Nanobody variants against a phage protein

The target was a phage protein, or possibly one domain of it, and the binder was a nanobody of 121 residues. The site lay across a helical surface and an adjoining loop.

Target sequence: MNIMQFKSLLKSMYEETKQNDPIVANVYIEIGWAVNRLLDNNELSPFDDYDRVEEKIMNEINWKKTHIKEC

Starting nanobody: EVQLVESGGGLVQPGRSLTLSCAASGFTVSTLGMTWYRQAPGKQRELVAFIHKGRADYADSVKGRFTISRDNAKNSIYLQMNSLRPEDTALYYCAADDTKRYYLESNPDYWGQGTQVTVSS

Here is the predicted structure of the unmutated complex.
Amino acid sequence: MNIMQFKSLLKSMYEETKQNDPIVANVYIEIGWAVNRLLDNNELSPFDDYDRVEEKIMNEINWKKTHIKEC
Amino acid sequence: EVQLVESGGGLVQPGRSLTLSCAASGFTVSTLGMTWYRQAPGKQRELVAFIHKGRADYADSVKGRFTISRDNAKNSIYLQMNSLRPEDTALYYCAADDTKRYYLESNPDYWGQGTQVTVSS
């Protein structure tokens, strides 16, 4: 799936979980944040295959956790 | 209220050109990633072209034939389609991607109604 399809999935999963499972919904927000930052910085393309850039997205999430500490 | 309105579709012969337009309101096109998609009958919607800041990207199937551009004065984006083929026949959509969306938590997908492009002899 390309990055824009992946974002659409994240949006759907957030909307499905935001009322009844806010901890899981927050996970989708964090992933969405990482994808959006990388898109905005042109470090991802909408045409990228999620399977080939998954590590890049996870590294962005982990960078945020290590620089916030109290999370 | 965000609106995207596509125009410029039509019936053309193979090898001809069309320019699609997408007029935006409720936001400034230069601040978001802007995308053209297309959907042929019985197929999944596919990504055609993307523009954000100084970067434009294209599907391999249209690279070299299609050009995405932005006119900030008219708050619009365009898709110049050259050397059209029957396989380019589709409903073409303009879309906006709000990369600051997670701050609002409620931001929906922004899509236009689509404009039909038919390439047939």

Every structure and outcome here was computed rather than measured, with effects on binding read from models of the complex. Residues were numbered sequentially along each chain, without an antibody numbering scheme.

At the start, the binder's CDR2 loop met target Asp40, Asn42 and Ser45 to Phe47, helped by framework Leu47, while CDR3 reached across the helices. Each step altered the best design so far, which we will call the template.

1. With tyrosine 103 changed to proline, predicted binding was stronger than for the starting template. In CDR3, the tyrosine had made no steady contact, whereas proline rested against target Ile29, Gly32 and Trp33. Its compact ring probably suited the space that a glycine leaves on a helix, although contacts also shifted elsewhere, including a new salt bridge from binder Arg55 to target Asp48. The change was kept.

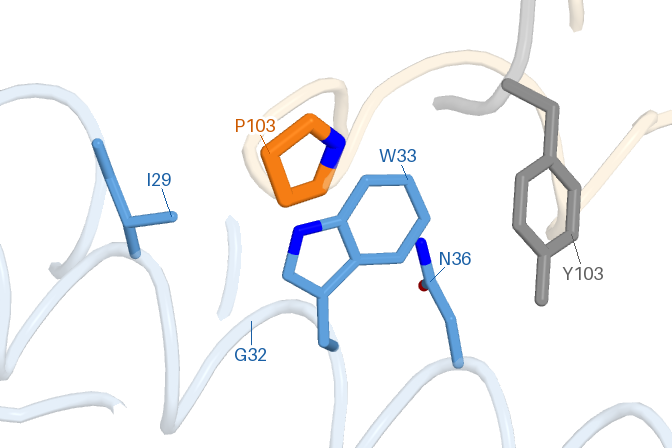
Tyrosine 103 to proline, with the old binder laid onto the new pose, the old side chain gray, the new one orange, and target Ile29, Gly32, Trp33 and Asn36 blue. Here and below, any dashes link polar atoms that lie close in one sampled model; only those that persist from model to model count as bonds in the text.

2. Compared with the template, the binder carrying glutamate 105 to aspartate showed essentially no change in predicted affinity. This CDR3 residue lost its salt bridge to target Lys11 and its backbone hydrogen bond to Lys7. Binder Asp97 gained a salt bridge to that same Lys7, which may have compensated. Glutamate stayed.

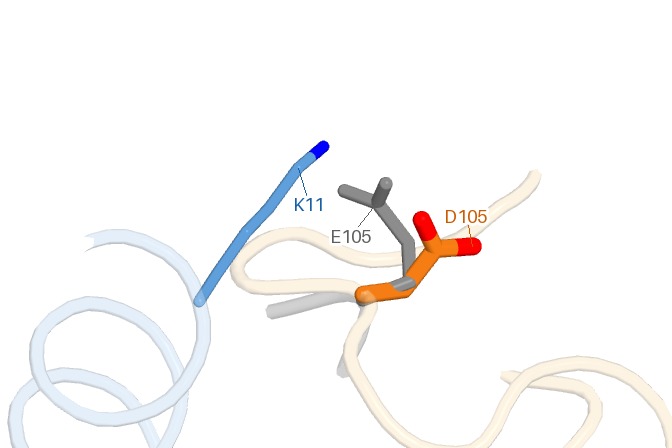
Glutamate 105 to aspartate, beside target Lys11.

3. Changing alanine 59 to aspartate left modelled affinity about where it was. Both side chains lay against target Phe47, so this CDR2 position apparently tolerated a charge without profiting from it. The template kept alanine.

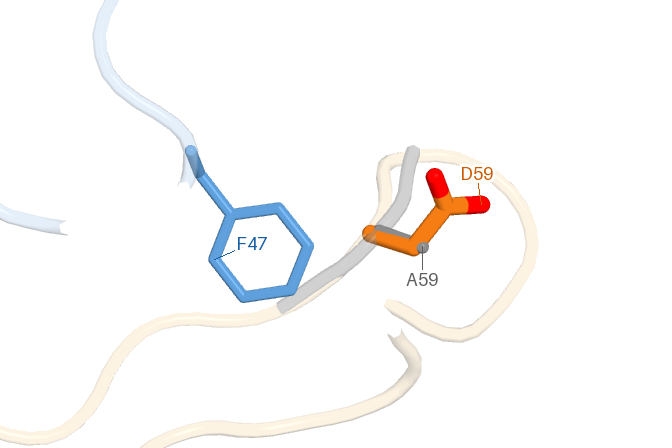
Alanine 59 to aspartate, beside target Phe47.

4. The binder bearing tyrosine 58 to methionine was predicted to stick about as well as the template. Either residue at this CDR2 position only grazed target Phe47, suggesting that the aromatic ring contributed little to the interface. The change was set aside.

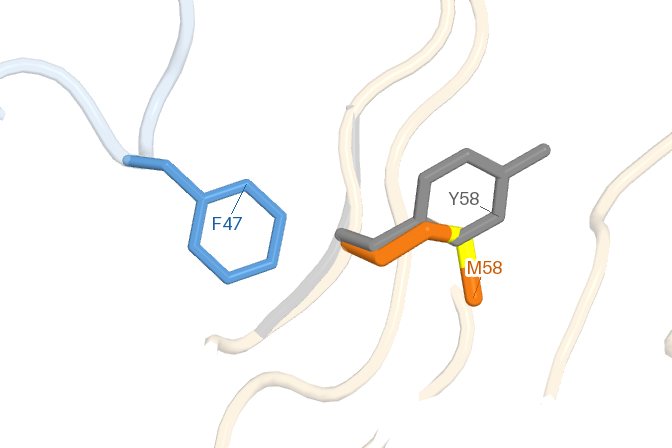
Tyrosine 58 to methionine, near target Phe47.

5. With tyrosine 102 changed to glutamine, computed binding was about the same as for the template. This CDR3 residue hydrogen-bonded to target Asn36 through its backbone, which glutamine did too. Binder Pro103 lost contact with target Ile29 at no evident cost, and the template stood.

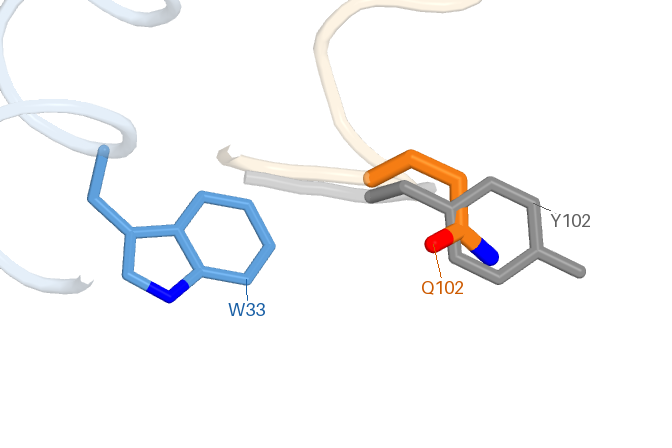
Tyrosine 102 to glutamine, near target Trp33.

6. Against the template, the binder carrying histidine 52 to serine showed a loss of predicted affinity. In CDR2, histidine had pressed against target Asp40 and hydrogen-bonded to its backbone. Serine, probably too short to reach, retained only the bond from its own backbone to target Asn42. Histidine stayed.

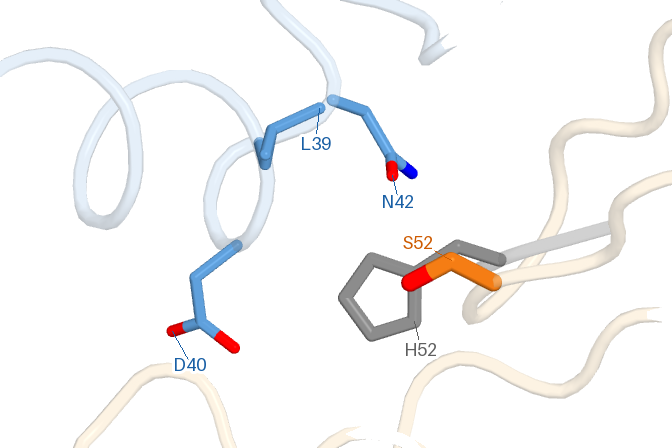
Histidine 52 to serine, with target Leu39, Asp40 and Asn42.

7. Changing aspartate 57 to arginine weakened modelled affinity. This CDR2 aspartate had sat near the like charge of target Asp48, so a positive residue might have seemed attractive. Arginine still touched target Ser45 and Phe47, but the hydrogen bond to Ser45 vanished, as did the salt bridge from binder Arg55 to target Asp48. Those losses probably outweighed any relief from repulsion, and the change was dropped.

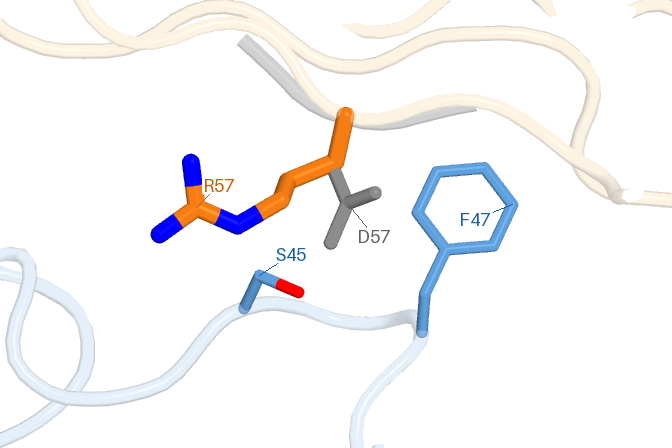
Aspartate 57 to arginine, with target Ser45 and Phe47.

8. The binder bearing histidine 52 to arginine, threonine 99 to glutamate and lysine 100 to tyrosine was predicted to stick worse than the template. Arg52 traded histidine's hydrogen bonds for a salt bridge to target Asp40. In CDR3, Glu99 lost threonine's hold on target Asn36 and Leu39, while Tyr100 came to rest on Asn36. Binder Lys53 also lost its bond to the backbone of target Asp40. No single change could be blamed, and none was kept.

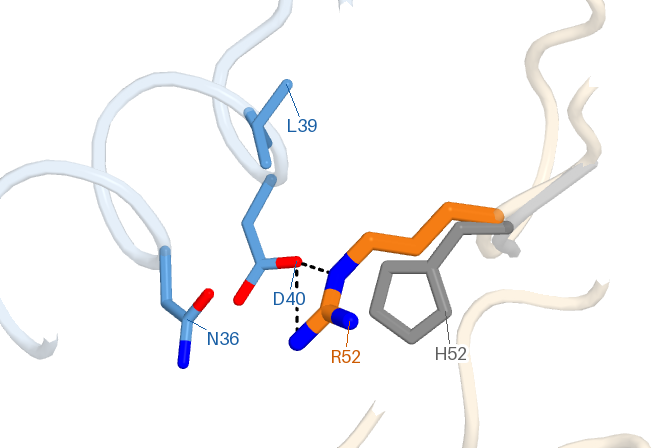
Histidine 52 to arginine, with the old binder laid onto the new pose, near target Asn36, Leu39 and Asp40.

9. With histidine 52 changed to threonine, tyrosine 58 to methionine and proline 103 to isoleucine, predicted binding was far weaker than for the template. The binder could not be placed reliably, so its new contacts were unknown. Since the methionine alone had been neutral, suspicion fell on losing His52, Pro103 or both. The template stood.

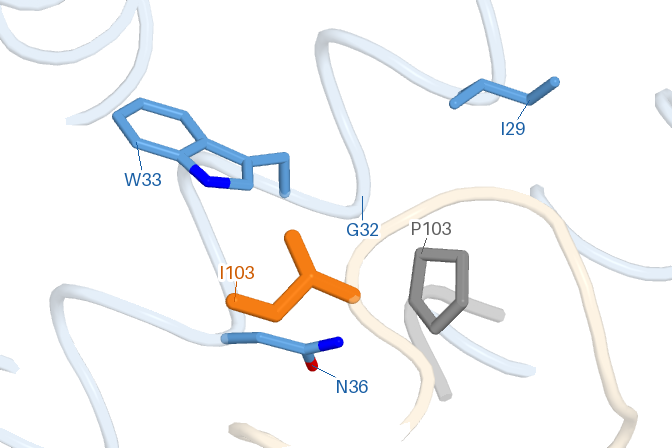
Proline 103 to isoleucine, with target Ile29, Gly32, Trp33 and Asn36.

10. Relative to the template, the binder carrying alanine 59 to serine showed no real change in computed affinity. Like alanine and aspartate before it, serine leaned on target Phe47, and its hydroxyl found no bonding partner on the target. Alanine remained.

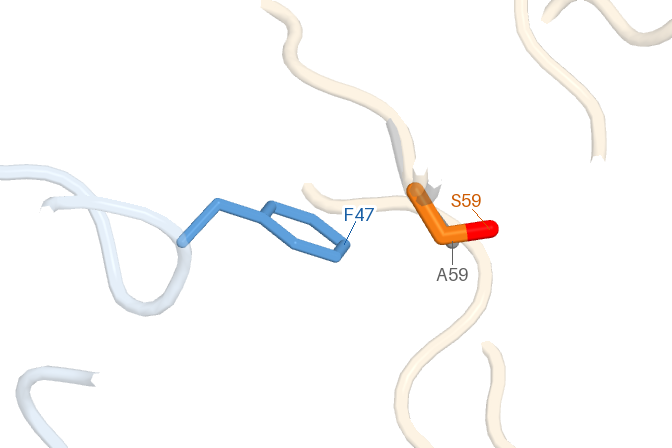
Alanine 59 to serine, beside target Phe47.

11. Changing arginine 101 to lysine left predicted affinity much as it was. This CDR3 swap preserved the positive charge, and both residues merely brushed target Trp33, so there was presumably little to gain or lose. The template was unchanged.

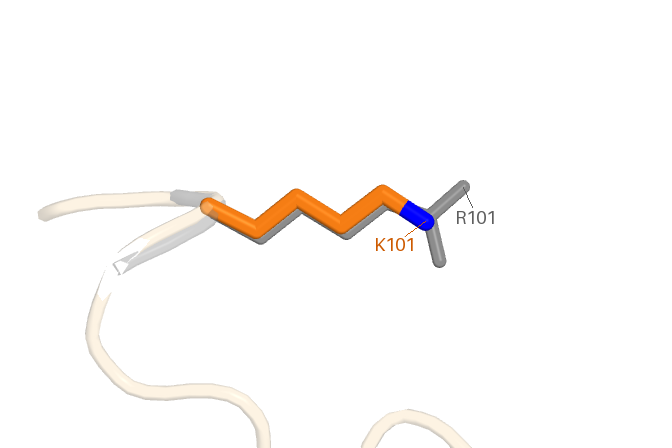
Arginine 101 to lysine, with no target residue close enough to draw.

12. The binder bearing aspartate 97 to phenylalanine was predicted to stick better than the template. There, this CDR3 aspartate had only skimmed target Met4 and Lys7, whereas phenylalanine settled against target Pro46. An aromatic ring probably suited that nonpolar surface better than a charge did. Binder His52 also gained a hydrogen bond to target Asp40, while Pro103 slipped off target Ile29. This became the template.

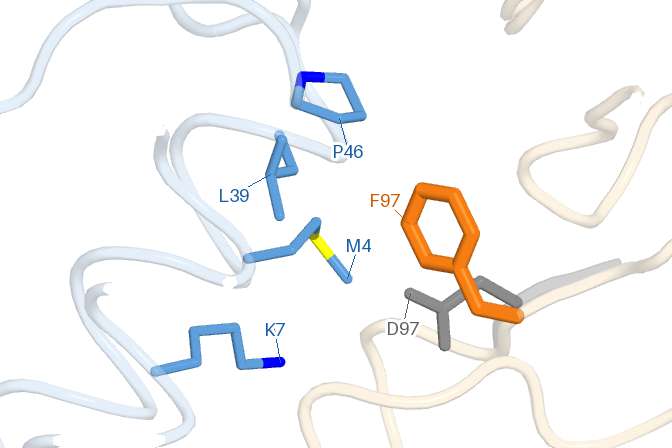
Aspartate 97 to phenylalanine, among target Met4, Lys7, Leu39 and Pro46.

13. With lysine 53 changed to arginine, modelled binding was about the same as for the template. Both CDR2 residues formed a salt bridge with target Asp40 and a hydrogen bond to its backbone. Arginine's added contact with target Asn42 brought no clear benefit, so lysine stayed.

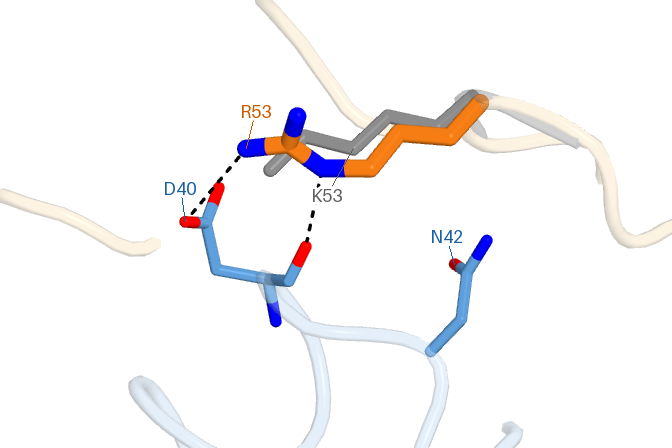
Lysine 53 to arginine, with target Asp40 and Asn42.

14. Compared with the template, the binder carrying tyrosine 102 to aspartate showed a gain in predicted affinity. Its backbone bond to target Asn36 persisted, and neighbouring binder Pro103 gained a backbone hydrogen bond to target Lys7. The residue's own contacts did not explain the gain. Because glutamine had been neutral on an earlier template, the negative charge or a shift in loop shape may have mattered more than removing the ring. The change was kept.

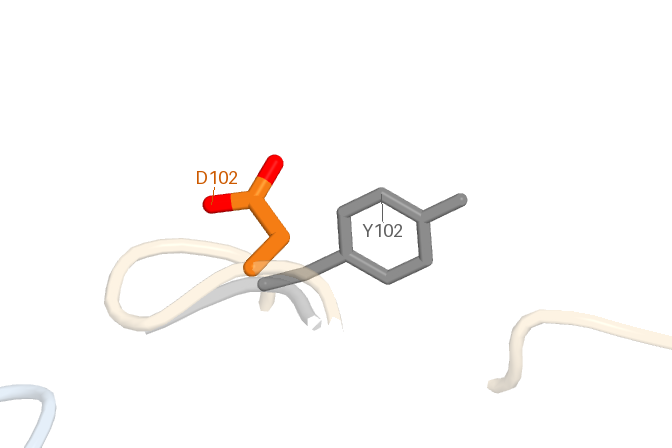
Tyrosine 102 to aspartate, with no target residue near enough to show.

15. Changing leucine 104 to phenylalanine greatly weakened predicted affinity. This CDR3 leucine had nestled among target Leu10, Lys11, Tyr14 and Ile29. Phenylalanine touched all of these and Tyr28 too, while binder Ser106 gained a hydrogen bond to target Ser8 and Thr99 lost one to target Asp40. The contacts alone did not explain so large a loss, but the rigid ring may have fitted poorly in a pocket suited to leucine. Leucine stayed.

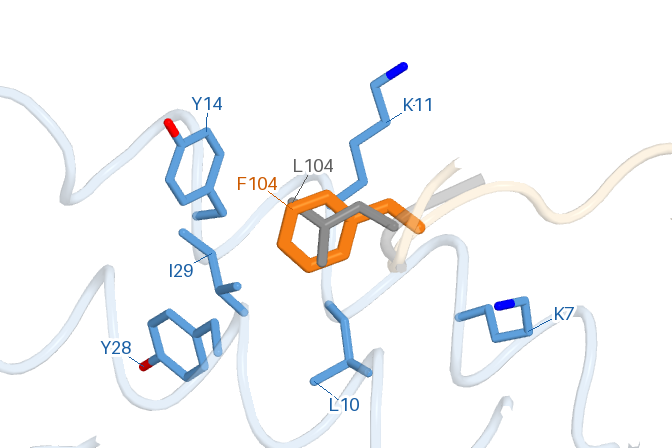
Leucine 104 to phenylalanine, among target Leu10, Lys11, Tyr14, Tyr28 and Ile29.

16. The binder bearing glycine 33 to isoleucine, arginine 55 to glycine and arginine 101 to lysine was predicted to stick better than the template. In CDR1, Ile33 reached target Leu39, where glycine had made no steady contact. Gly55 gave up arginine's hold on target Asn42 and Ser45, while binder Phe50 gained contact with Ser45. Lys101 still only brushed target Trp33. The new hydrophobic contact was a plausible contributor, but its effect was never isolated. All three changes were carried forward.

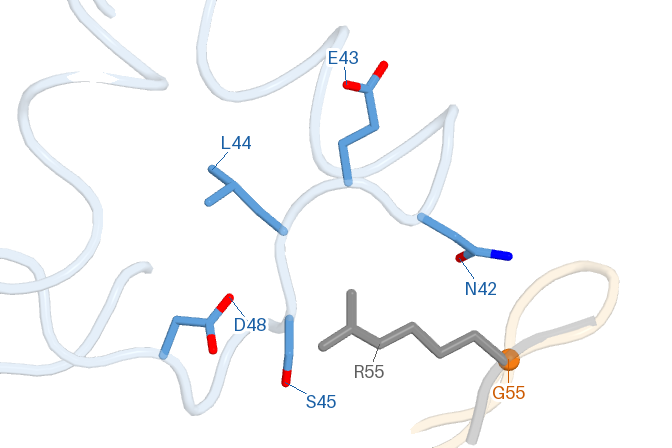
Arginine 55 to glycine, near target Asn42, Glu43, Leu44, Ser45 and Asp48.

17. With phenylalanine 50 changed to histidine, computed binding was about the same as for the template. The smaller, more polar ring in CDR2 still lay against target Ser45 and Pro46 but no longer reached Phe47. The remaining contacts apparently sufficed, and the template kept phenylalanine.

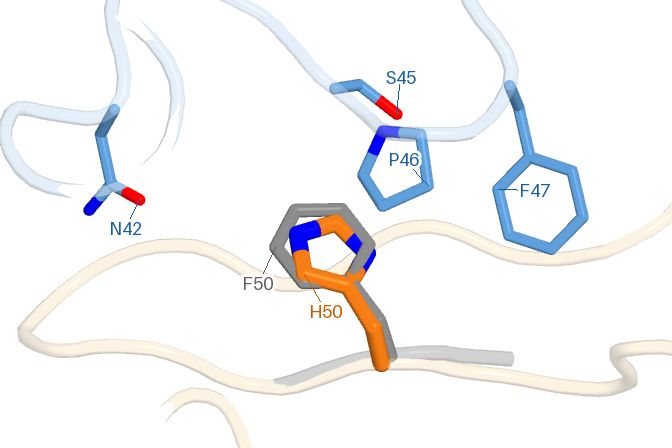
Phenylalanine 50 to histidine, with target Asn42, Ser45, Pro46 and Phe47.

18. Against the template, the binder carrying asparagine 107 to threonine showed no appreciable change in predicted affinity. Neither residue at this CDR3 position made lasting contact with the target, which probably explained the indifference. Asparagine stayed.

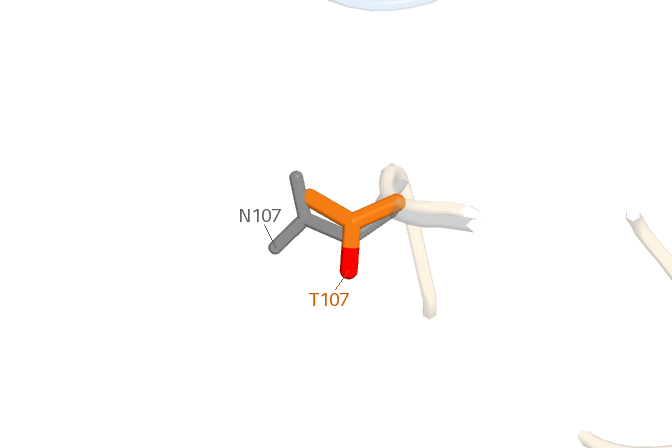
Asparagine 107 to threonine, with no target residue close enough to draw.

The best design overall came from step 16, and it was predicted to bind far better than the start, with a confidently modelled interface. It carried glycine 33 to isoleucine, arginine 55 to glycine, aspartate 97 to phenylalanine, arginine 101 to lysine, tyrosine 102 to aspartate and tyrosine 103 to proline.

Final nanobody: EVQLVESGGGLVQPGRSLTLSCAASGFTVSTLIMTWYRQAPGKQRELVAFIHKGGADYADSVKGRFTISRDNAKNSIYLQMNSLRPEDTALYYCAAFDTKKDPLESNPDYWGQGTQVTVSS

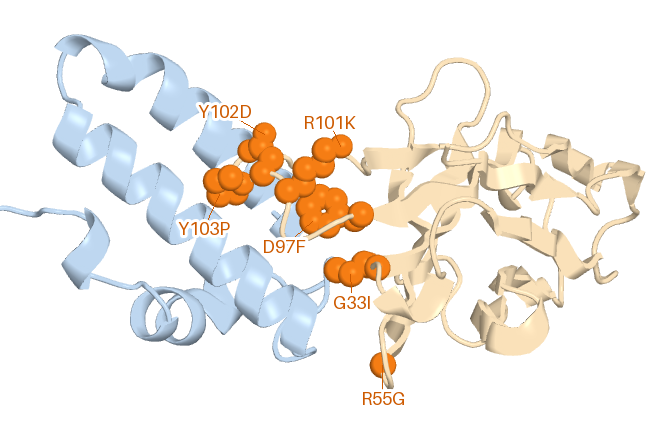
The whole final complex, with the target pale blue, the binder pale orange and the side chains that differ from the start as orange spheres.

So what did this target want from a binder? The predictions favored nonpolar side chains of suitable shape on the helices: proline at binder position 103 against target Gly32 and Trp33, and leucine at 104 among target Leu10, Lys11, Tyr14 and Ile29. They favored phenylalanine at 97, which met target Pro46 at first and Met4 in the final model, and aspartate at 102, for less certain reasons. Isoleucine at 33, against target Leu39, was supported only as part of a group.

Around target Asp40 and the loop, the predictions favored well-placed polar groups: binder His52 and a positive residue at 53 for Asp40, and binder Asp57 for target Ser45. Either ring tried at binder position 50 served against target Pro46, and positions 58, 59, 101, 105 and 107 tolerated the substitutions tested. The changes to avoid, by these predictions, were shortening His52 to serine, reversing the charge of Asp57 and, especially, enlarging Leu104 to phenylalanine.